Designing a minibinder against ribosome-binding factor A

Target, ribosome-binding factor A from unclassified Chloroflexota: MPSVARALRLAERIRQEIADLMLRDLADPRFQGLSVTDVRVDREFAFADVYVSAVEANEDRREEMLKALEGARGHVRHELAARIPLRTFPQVRFHWDPTPERAERLESLIDQLKDAGQGTRPAEKNG

Starting binder: QSEREFRRRLRIMIAQFLMILRFVLKKSPGSEGSEKSPRKRRRLLRRVFFFMLFIFLRQQKRQELIERAEREEKREEAAQ

This is the structural model for those sequences.
């Protein structure tokens, strides 16, 4: 069974190559704004889980981007396999990374609290 | 060689950031309108900043995890 270090190195190599493909090779307008945020590979090299997100993506945009990625999955796997020599290249799976959206939501809440506290009706509380 | 890997990672990250910026600057503020308050523009810029920061921190964490795993591997080999 490949080591943890080997799986992490493969995941990093895959992340770099997918980021490069997205910058150069995937010209579909539906991919504009999309970024790879993480890649995870199991120790048996069966699956490469690719996590993606975008700075401004509502539910419809997210669904559109994921659908486009799934349509491109075979091409992406083919290009990765050509760039990364392995006996058997992992199957590629795409996932949406919700983490940036959660951080955005917290920031938006903080901003709303600052605006309420600076308005003509400050939040009551300091007492 | 370690420097070459670092340079490649840095180059890719910078290119990702530039593409995010190009996308955001090219994207119409249409759903919000072009005459929206400075507060909404400030919010968008902060969202872009945090998104880029998130990508950077995730990449830094990954490098730390790789380095830790490689150190552990070497310790196990030395104990053989």
């Amino acid at each position: 069974m490949p080591s943890v270090a080997r799986a992490l190195r493969l995941a990093e190599r895959i992340r770099q190559e997918i980021a490069d493909l997205m910058l150069r090779d995937l010209a579909d307008p539906r991919f504009q704004g999309l970024s790879v945020t993480d890649v995870r590979v199991d120790r048996e090299f069966a699956f490469a889980d690719v996590y993606v997100s975008a700075v401004e993506a509502n539910e419809d945009r997210r669904e559109e981007m994921l659908k486009a990625l799934e349509g491109a999955r075979g091409h992406v796997r083919h290009e990765l396999a050509a760039r990364i020599p392995l006996r058997t290249f992992p199957q590629v799976r795409f996932h949406w990374d919700p983490t940036p959206e959660r951080a955005e939501r917290l920031e938006s809440l903080i901003d709303q609290l600052k605006d309420a506290g600076q308005g003509t009706r400050p939040a009551e509380k300091n007492g | 060689q370690s420097e070459r890997e670092f340079r490649r990672r840095l180059r890719i990250m910078i290119a990702q950031f530039l593409m995010i910026l190009r996308f955001v600057l090219k994207k119409s503020p249409g759903s919000e309108g072009s005459e929206k308050s400075p507060r909404k523009r400030r919010r968008l810029l902060r969202r872009v900043f945090f998104f880029m920061l998130f990508i950077f921190l995730r990449q830094q964490k990954r490098q730390e995890l790789i380095e830790r795993a490689e150190r552990e591997e070497k310790r196990e080999e030395a104990a053989q």

All structures and binding outcomes here were predicted by computation, and none came from an assay.

1. The first candidate combined Lys26Leu, Arg46Tyr, Phe54Asn and Glu70Tyr. The binder's Phe54 had rested on target Thr37, Asp97, Thr99 and Pro100, while its Arg46 and Glu70 formed salt bridges. Compared with the starting design, the replacements produced far looser predicted binding. The bridges vanished and Asn54 only grazed the target, so losing the broad aromatic ring plausibly contributed.

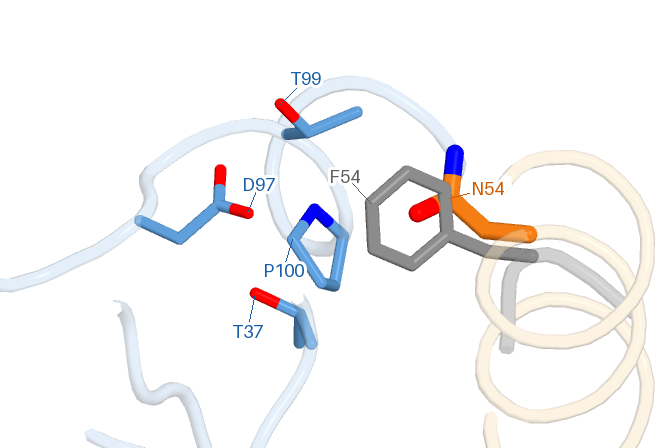
Phe54Asn, with the old side chain gray, the new one orange, and target Thr37, Asp97, Thr99 and Pro100 blue. The close-ups each come from a single predicted structure, whose polar contacts are dashed; some don't hold up in repeat predictions, and the text doesn't count them.

2. Next came Arg8Ala, Phe23Leu, Arg42Lys and Arg62Val. Binder Arg8 had hydrogen-bonded to target Gln16 and paired with Glu17, while binder Arg62 bridged target Glu12 and Asp38. So edited, the binder was expected to bind less strongly. Neither small replacement kept those polar links, a possible cause, although no single change was isolated.

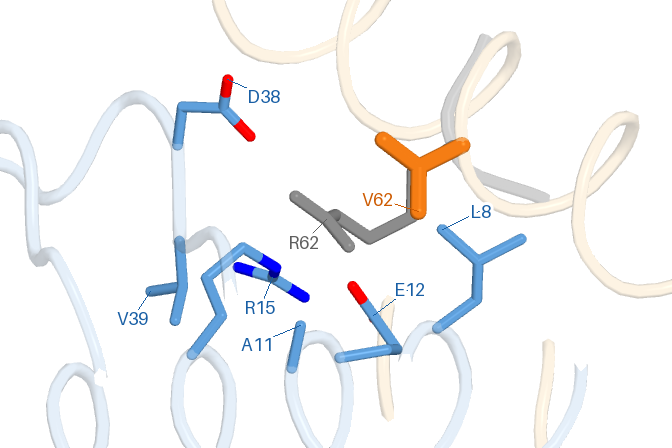
Arg62Val near target Glu12, Arg15 and Asp38.

3. Lys27Glu and Arg58Asn replaced a lysine paired with target Glu56 and an arginine paired with target Asp38 and Asp97. When evaluated, they neither helped nor hurt predicted binding. Those salt bridges disappeared, and Asn58 hydrogen-bonded to the backbone of target Thr37, perhaps compensating.

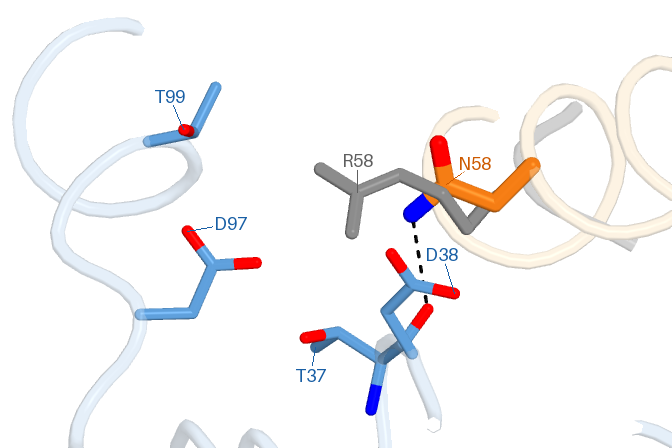
Arg58Asn beside target Thr37, Asp38 and Asp97.

4. Ile12Leu and Gln59Gly altered residues that lay against target Gln16 and brushed target Arg15, respectively. Relative to the current lead, still the starting design, they produced equivalent computed binding. Leu12 kept its partner and also reached target Asp20, suggesting that a similar branched side chain sufficed.

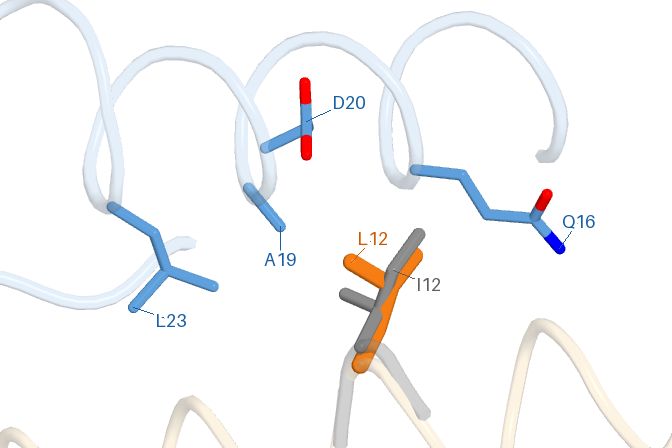
Ile12Leu beside target Gln16 and Asp20.

5. Arg46Ala and Phe50Ser shortened two side chains lying on target Glu107, with the arginine forming salt bridges to it and Asp111. With these replacements, the binder was predicted to bind about as strongly. Neither new residue held a contact, so these interactions appeared dispensable.

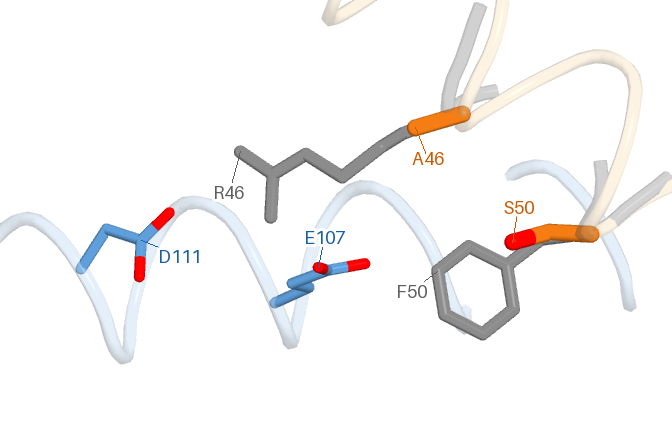
Arg46Ala and Phe50Ser opposite target Glu107 and Asp111.

6. Arg62Leu and Ile66Thr changed the arginine bridging target Glu12 and Asp38 and an isoleucine covering target Leu8, Arg9 and Glu12. On evaluation, the pair hurt modelled binding. Leu62 touched target Ala11 and Glu12 without salt bridges, while Thr66 no longer reached Glu12. The smaller, more polar threonine may have covered this helix less well.

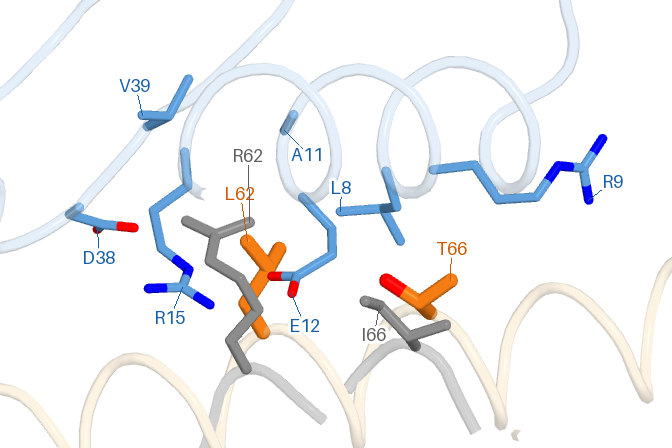
Arg62Leu and Ile66Thr along target Leu8, Arg9, Ala11 and Glu12.

7. Arg9His and Ile12Met replaced an arginine skimming target Glu12 and Gln16 and the isoleucine resting on that glutamine. Against the current lead, they gave looser predicted binding. His9 made no lasting contact and Met12 moved to target Ala19, so leaving target Gln16 uncovered may have mattered.

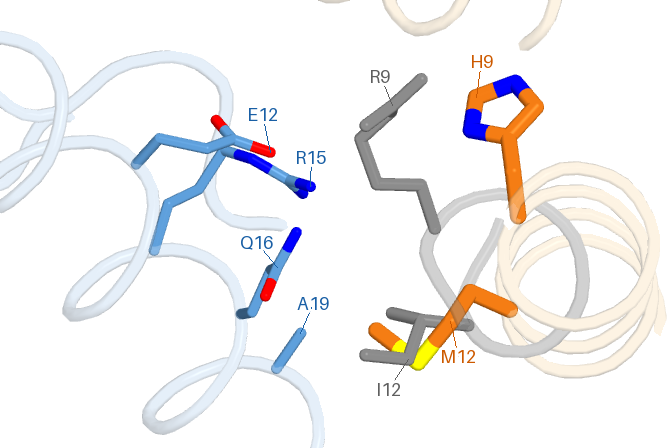
Ile12Met and Arg9His near target Glu12, Gln16 and Ala19.

8. This candidate carried Ala15Glu, Phe50Tyr, Phe54Tyr and Arg62Leu. In order, the old residues had touched target Leu23, Glu107, the patch around Asp97, and Glu12 with Asp38. Thus changed, the binder was predicted to bind more strongly, and it became the current lead with all four replacements. Tyr54 preserved the ring's packing and added a hydrogen bond to target Asp97, a plausible but unisolated source of the gain. Glu15 and Leu62 stayed on target Leu23 and Glu12, respectively, while Tyr50 had no stable partner.

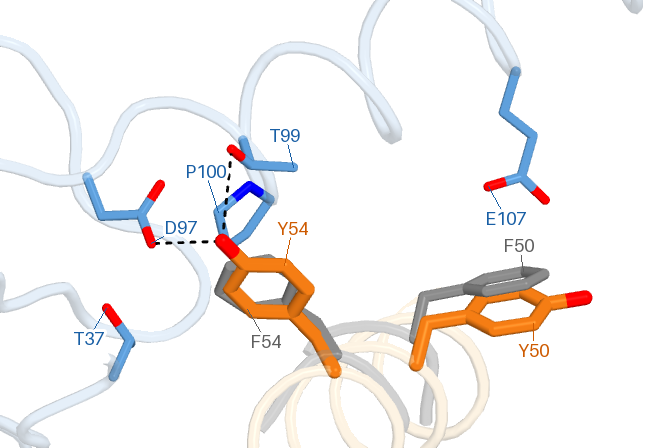
Phe54Tyr and Phe50Tyr with target Thr37, Asp97, Pro100 and Glu107.

9. Phe23Thr, Tyr54Ile, Ile55Leu and Leu65Phe followed. Binder Phe23 had covered target Gln32 and Gly33, Tyr54 the target's Asp97 patch, and Leu65 target Leu8. Evaluated together, the replacements hurt predicted binding. Ile54 retained only target Thr99 and Pro100, and Thr23 and Phe65 made glancing contacts. These losses probably outweighed Leu55's packing against target Thr37.

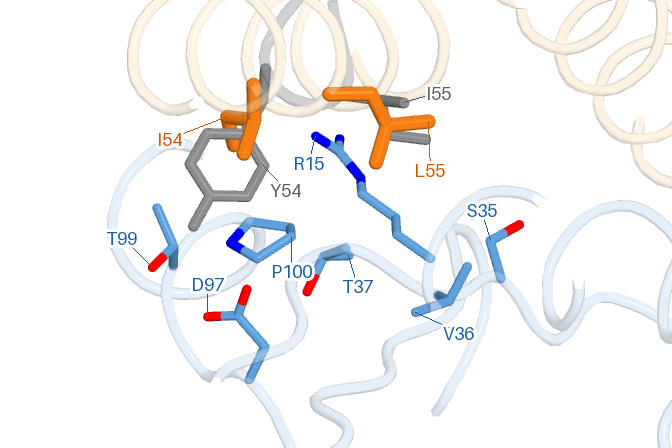
Tyr54Ile and Ile55Leu near target Arg15, Thr37, Asp97 and Pro100.

10. Gln16Leu and Leu44Tyr changed a binder glutamine lightly touching target Leu23, Ser35 and Val36, and a leucine on target Glu56. Compared with the current lead, they yielded looser modelled binding. Leu16 lost contact, Tyr44 stayed on target Glu56, and the binder shifted, losing its Arg8 hydrogen bond to target Gln16. That shift may explain the decline.

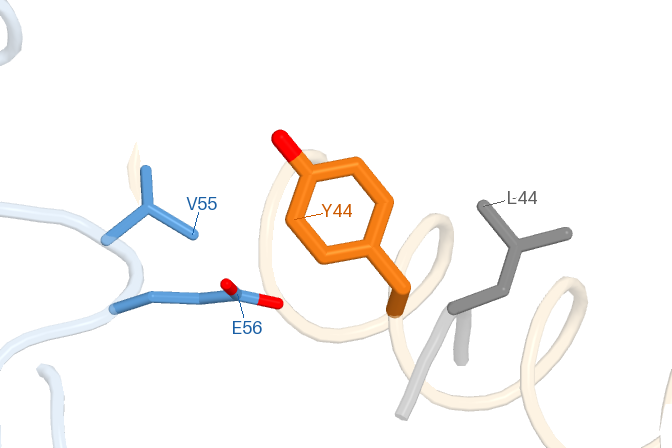
Leu44Tyr near target Val55 and Glu56, with the old binder laid onto the new pose.

11. Leu44Ile and Arg58Lys were conservative replacements at contacts with target Glu56 and Asp38, respectively. Carrying both, the binder was expected to bind about as strongly. Ile44 drew back, but Lys58 kept the salt bridge, suggesting that either positive side chain could serve.

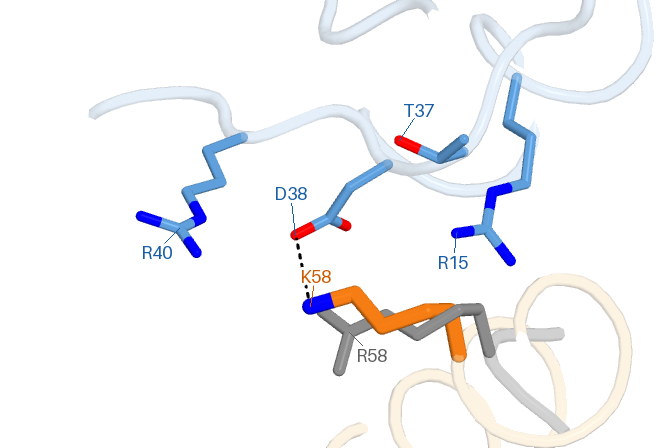
Arg58Lys beside target Asp38 and Arg40.

12. Arg8Gln, Gln16Tyr, Arg46Lys and Arg47Glu came together. The three arginines had paired with target Glu17, Glu107 and Glu56, respectively. On evaluation, the set greatly hurt predicted binding. The binder could not be placed reliably, leaving its new contacts unknown. Reversing the charge at binder position 47, beside target Glu56 and Glu104, could have caused repulsion.

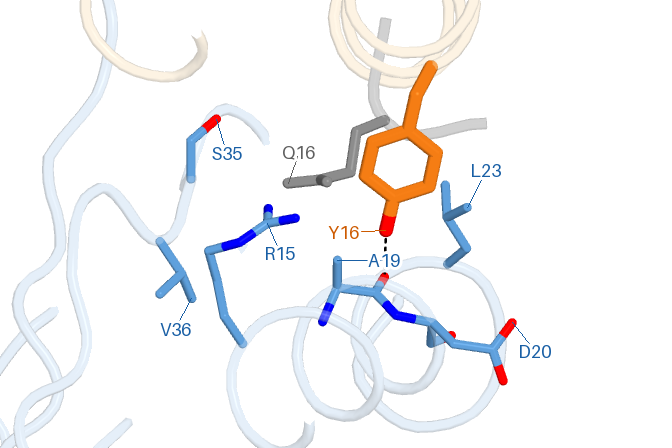
Gln16Tyr with target Leu23, Ser35 and Val36.

13. Arg8Lys and Ile20Trp altered the arginine holding target Gln16 and Glu17 and an isoleucine just reaching target Ser35 and Val55. They produced looser computed binding than the current lead. Lys8 kept the salt bridge but lost the hydrogen bond, while Trp20 lay against both of its neighbours and hydrogen-bonded to target Ser35. Either the lost bond or tryptophan's bulk might have been responsible.

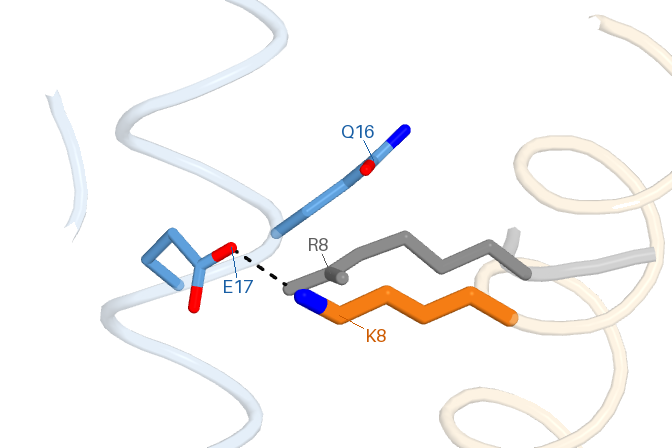
Arg8Lys facing target Gln16 and Glu17.

14. Glu15Gly, Phe23His, Leu65Pro and Glu73Gln replaced residues that had met, in order, target Leu23, Gln32 with Gly33, Leu8 and, faintly, Ser3 with Ala5. With these replacements, the binder was predicted to bind far less strongly. His23 kept its partners, but Gly15 and Pro65 scarcely reached theirs. Glycine is flexible and proline lacks a backbone hydrogen-bond donor, so both binder helices may have been destabilized.

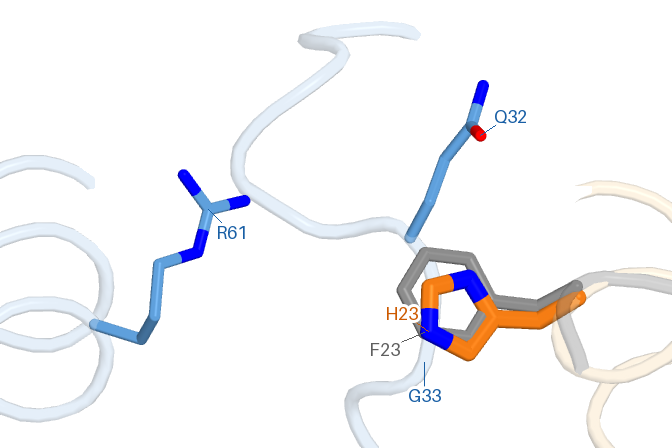
Phe23His beside target Gln32 and Gly33.

15. Phe51Ile and Arg58Asn removed a ring spanning target Ser35, Ser53, Ala54, Val55 and Pro100, and the arginine paired with target Asp38. When assessed, they hurt modelled binding. Ile51 lost both serines, and Asn58 again bonded to the backbone of target Thr37. Since candidate 3 had tolerated Arg58Asn, the missing ring was the likelier cause.

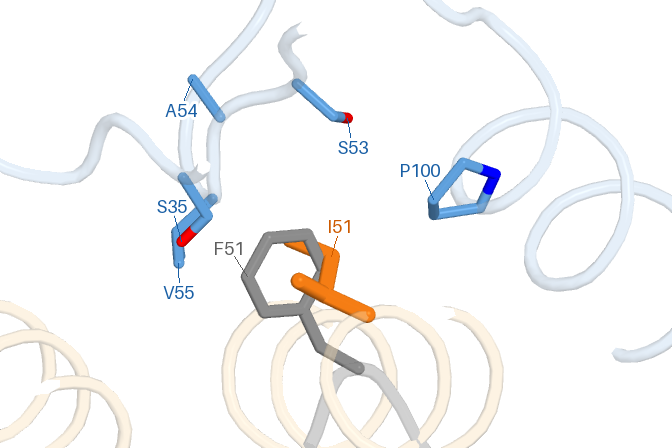
Phe51Ile among target Ser35, Ser53, Ala54, Val55 and Pro100.

16. Ile20Asn and Gln63Leu changed two marginal contacts, the first with target Ser35 and Val55, the second with target Glu12. Compared with the current lead, they produced tighter predicted binding, and both were carried forward. Asn20 hydrogen-bonded to target Ser35 and rested on Val55, while Leu63 settled against target Glu12. A compact polar residue may have suited the serine's surroundings, though either replacement could have supplied the gain.

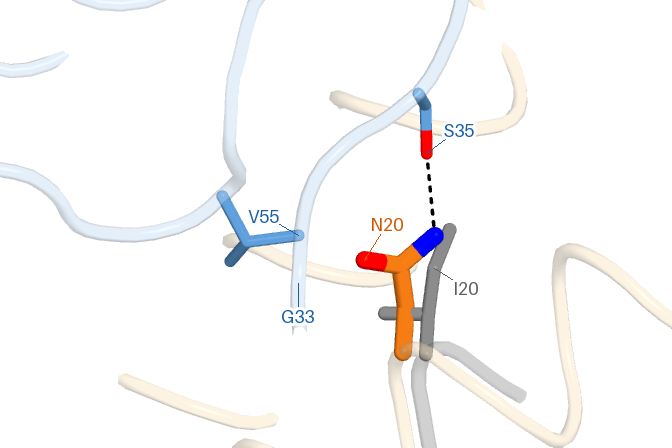
Ile20Asn near target Gly33, Ser35 and Val55.

17. Arg8Gln, Asn20Phe, Val24Met and Ile66Met were then combined. Binder Arg8 had held target Gln16 and Glu17, Asn20 and Val24 shared target Val55, and Ile66 covered target Leu8, Arg9 and Glu12. So altered, the binder was expected to bind less strongly. Phe20 and Met24 spread over more surface, but the polar links from binder positions 8 and 20 disappeared, and Met66 missed target Glu12. Extra packing apparently did not repay those losses.

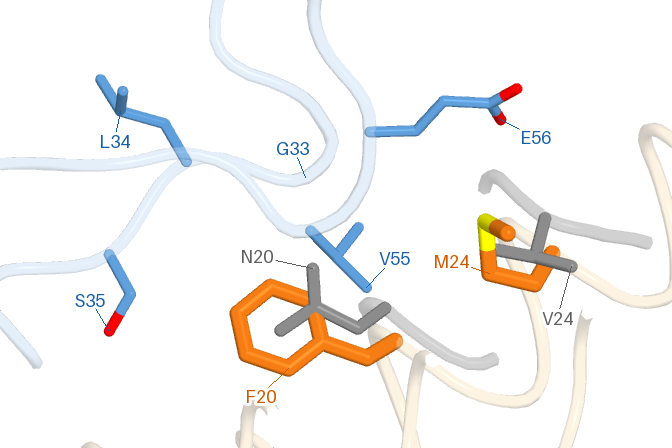
Asn20Phe and Val24Met near target Gly33, Ser35, Val55 and Glu56.

Candidate 16 was the best design overall in predicted binding, differing from the start by Ala15Glu, Ile20Asn, Phe50Tyr, Phe54Tyr, Arg62Leu and Gln63Leu.

Final binder: QSEREFRRRLRIMIEQFLMNLRFVLKKSPGSEGSEKSPRKRRRLLRRVFYFMLYIFLRQQKLLELIERAEREEKREEAAQ

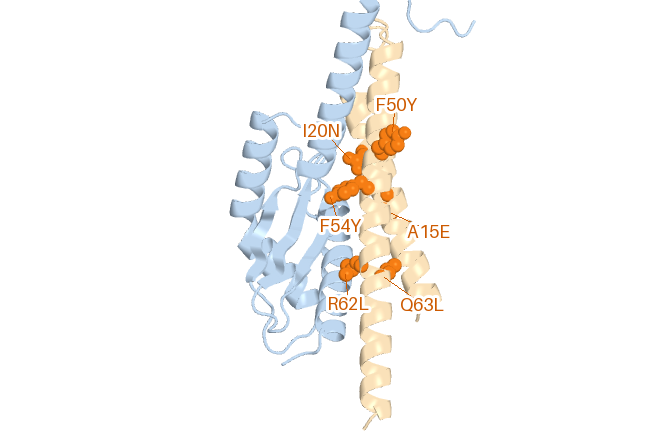
The final complex, with the target pale blue, the binder pale orange and side chains differing from the start as orange spheres.

Because replacements always came in groups, each preference remained an inference. The predictions favored aromatic rings at binder positions 51 and 54: phenylalanine over target Ser35, Ser53 and Val55, and tyrosine reaching target Asp97. On the binder's first helix, they favored Arg8 for target Gln16 and Glu17, a branched hydrophobic residue at position 12, compact polar Asn20 for target Ser35, and Phe23 over target Gln32 and Gly33. Aliphatic residues at binder positions 62, 63, 65 and 66 suited the target helix around Leu8 and Glu12, while binder Arg47 complemented target Glu56 and Glu104.

Salt bridges from binder positions 27, 46 and 58 appeared optional. The predictions argued against removing the central rings, replacing Arg8, placing a bulky aromatic at binder position 20 or an acid at 47, and introducing glycine at 15 or proline at 65 within the binder's helices.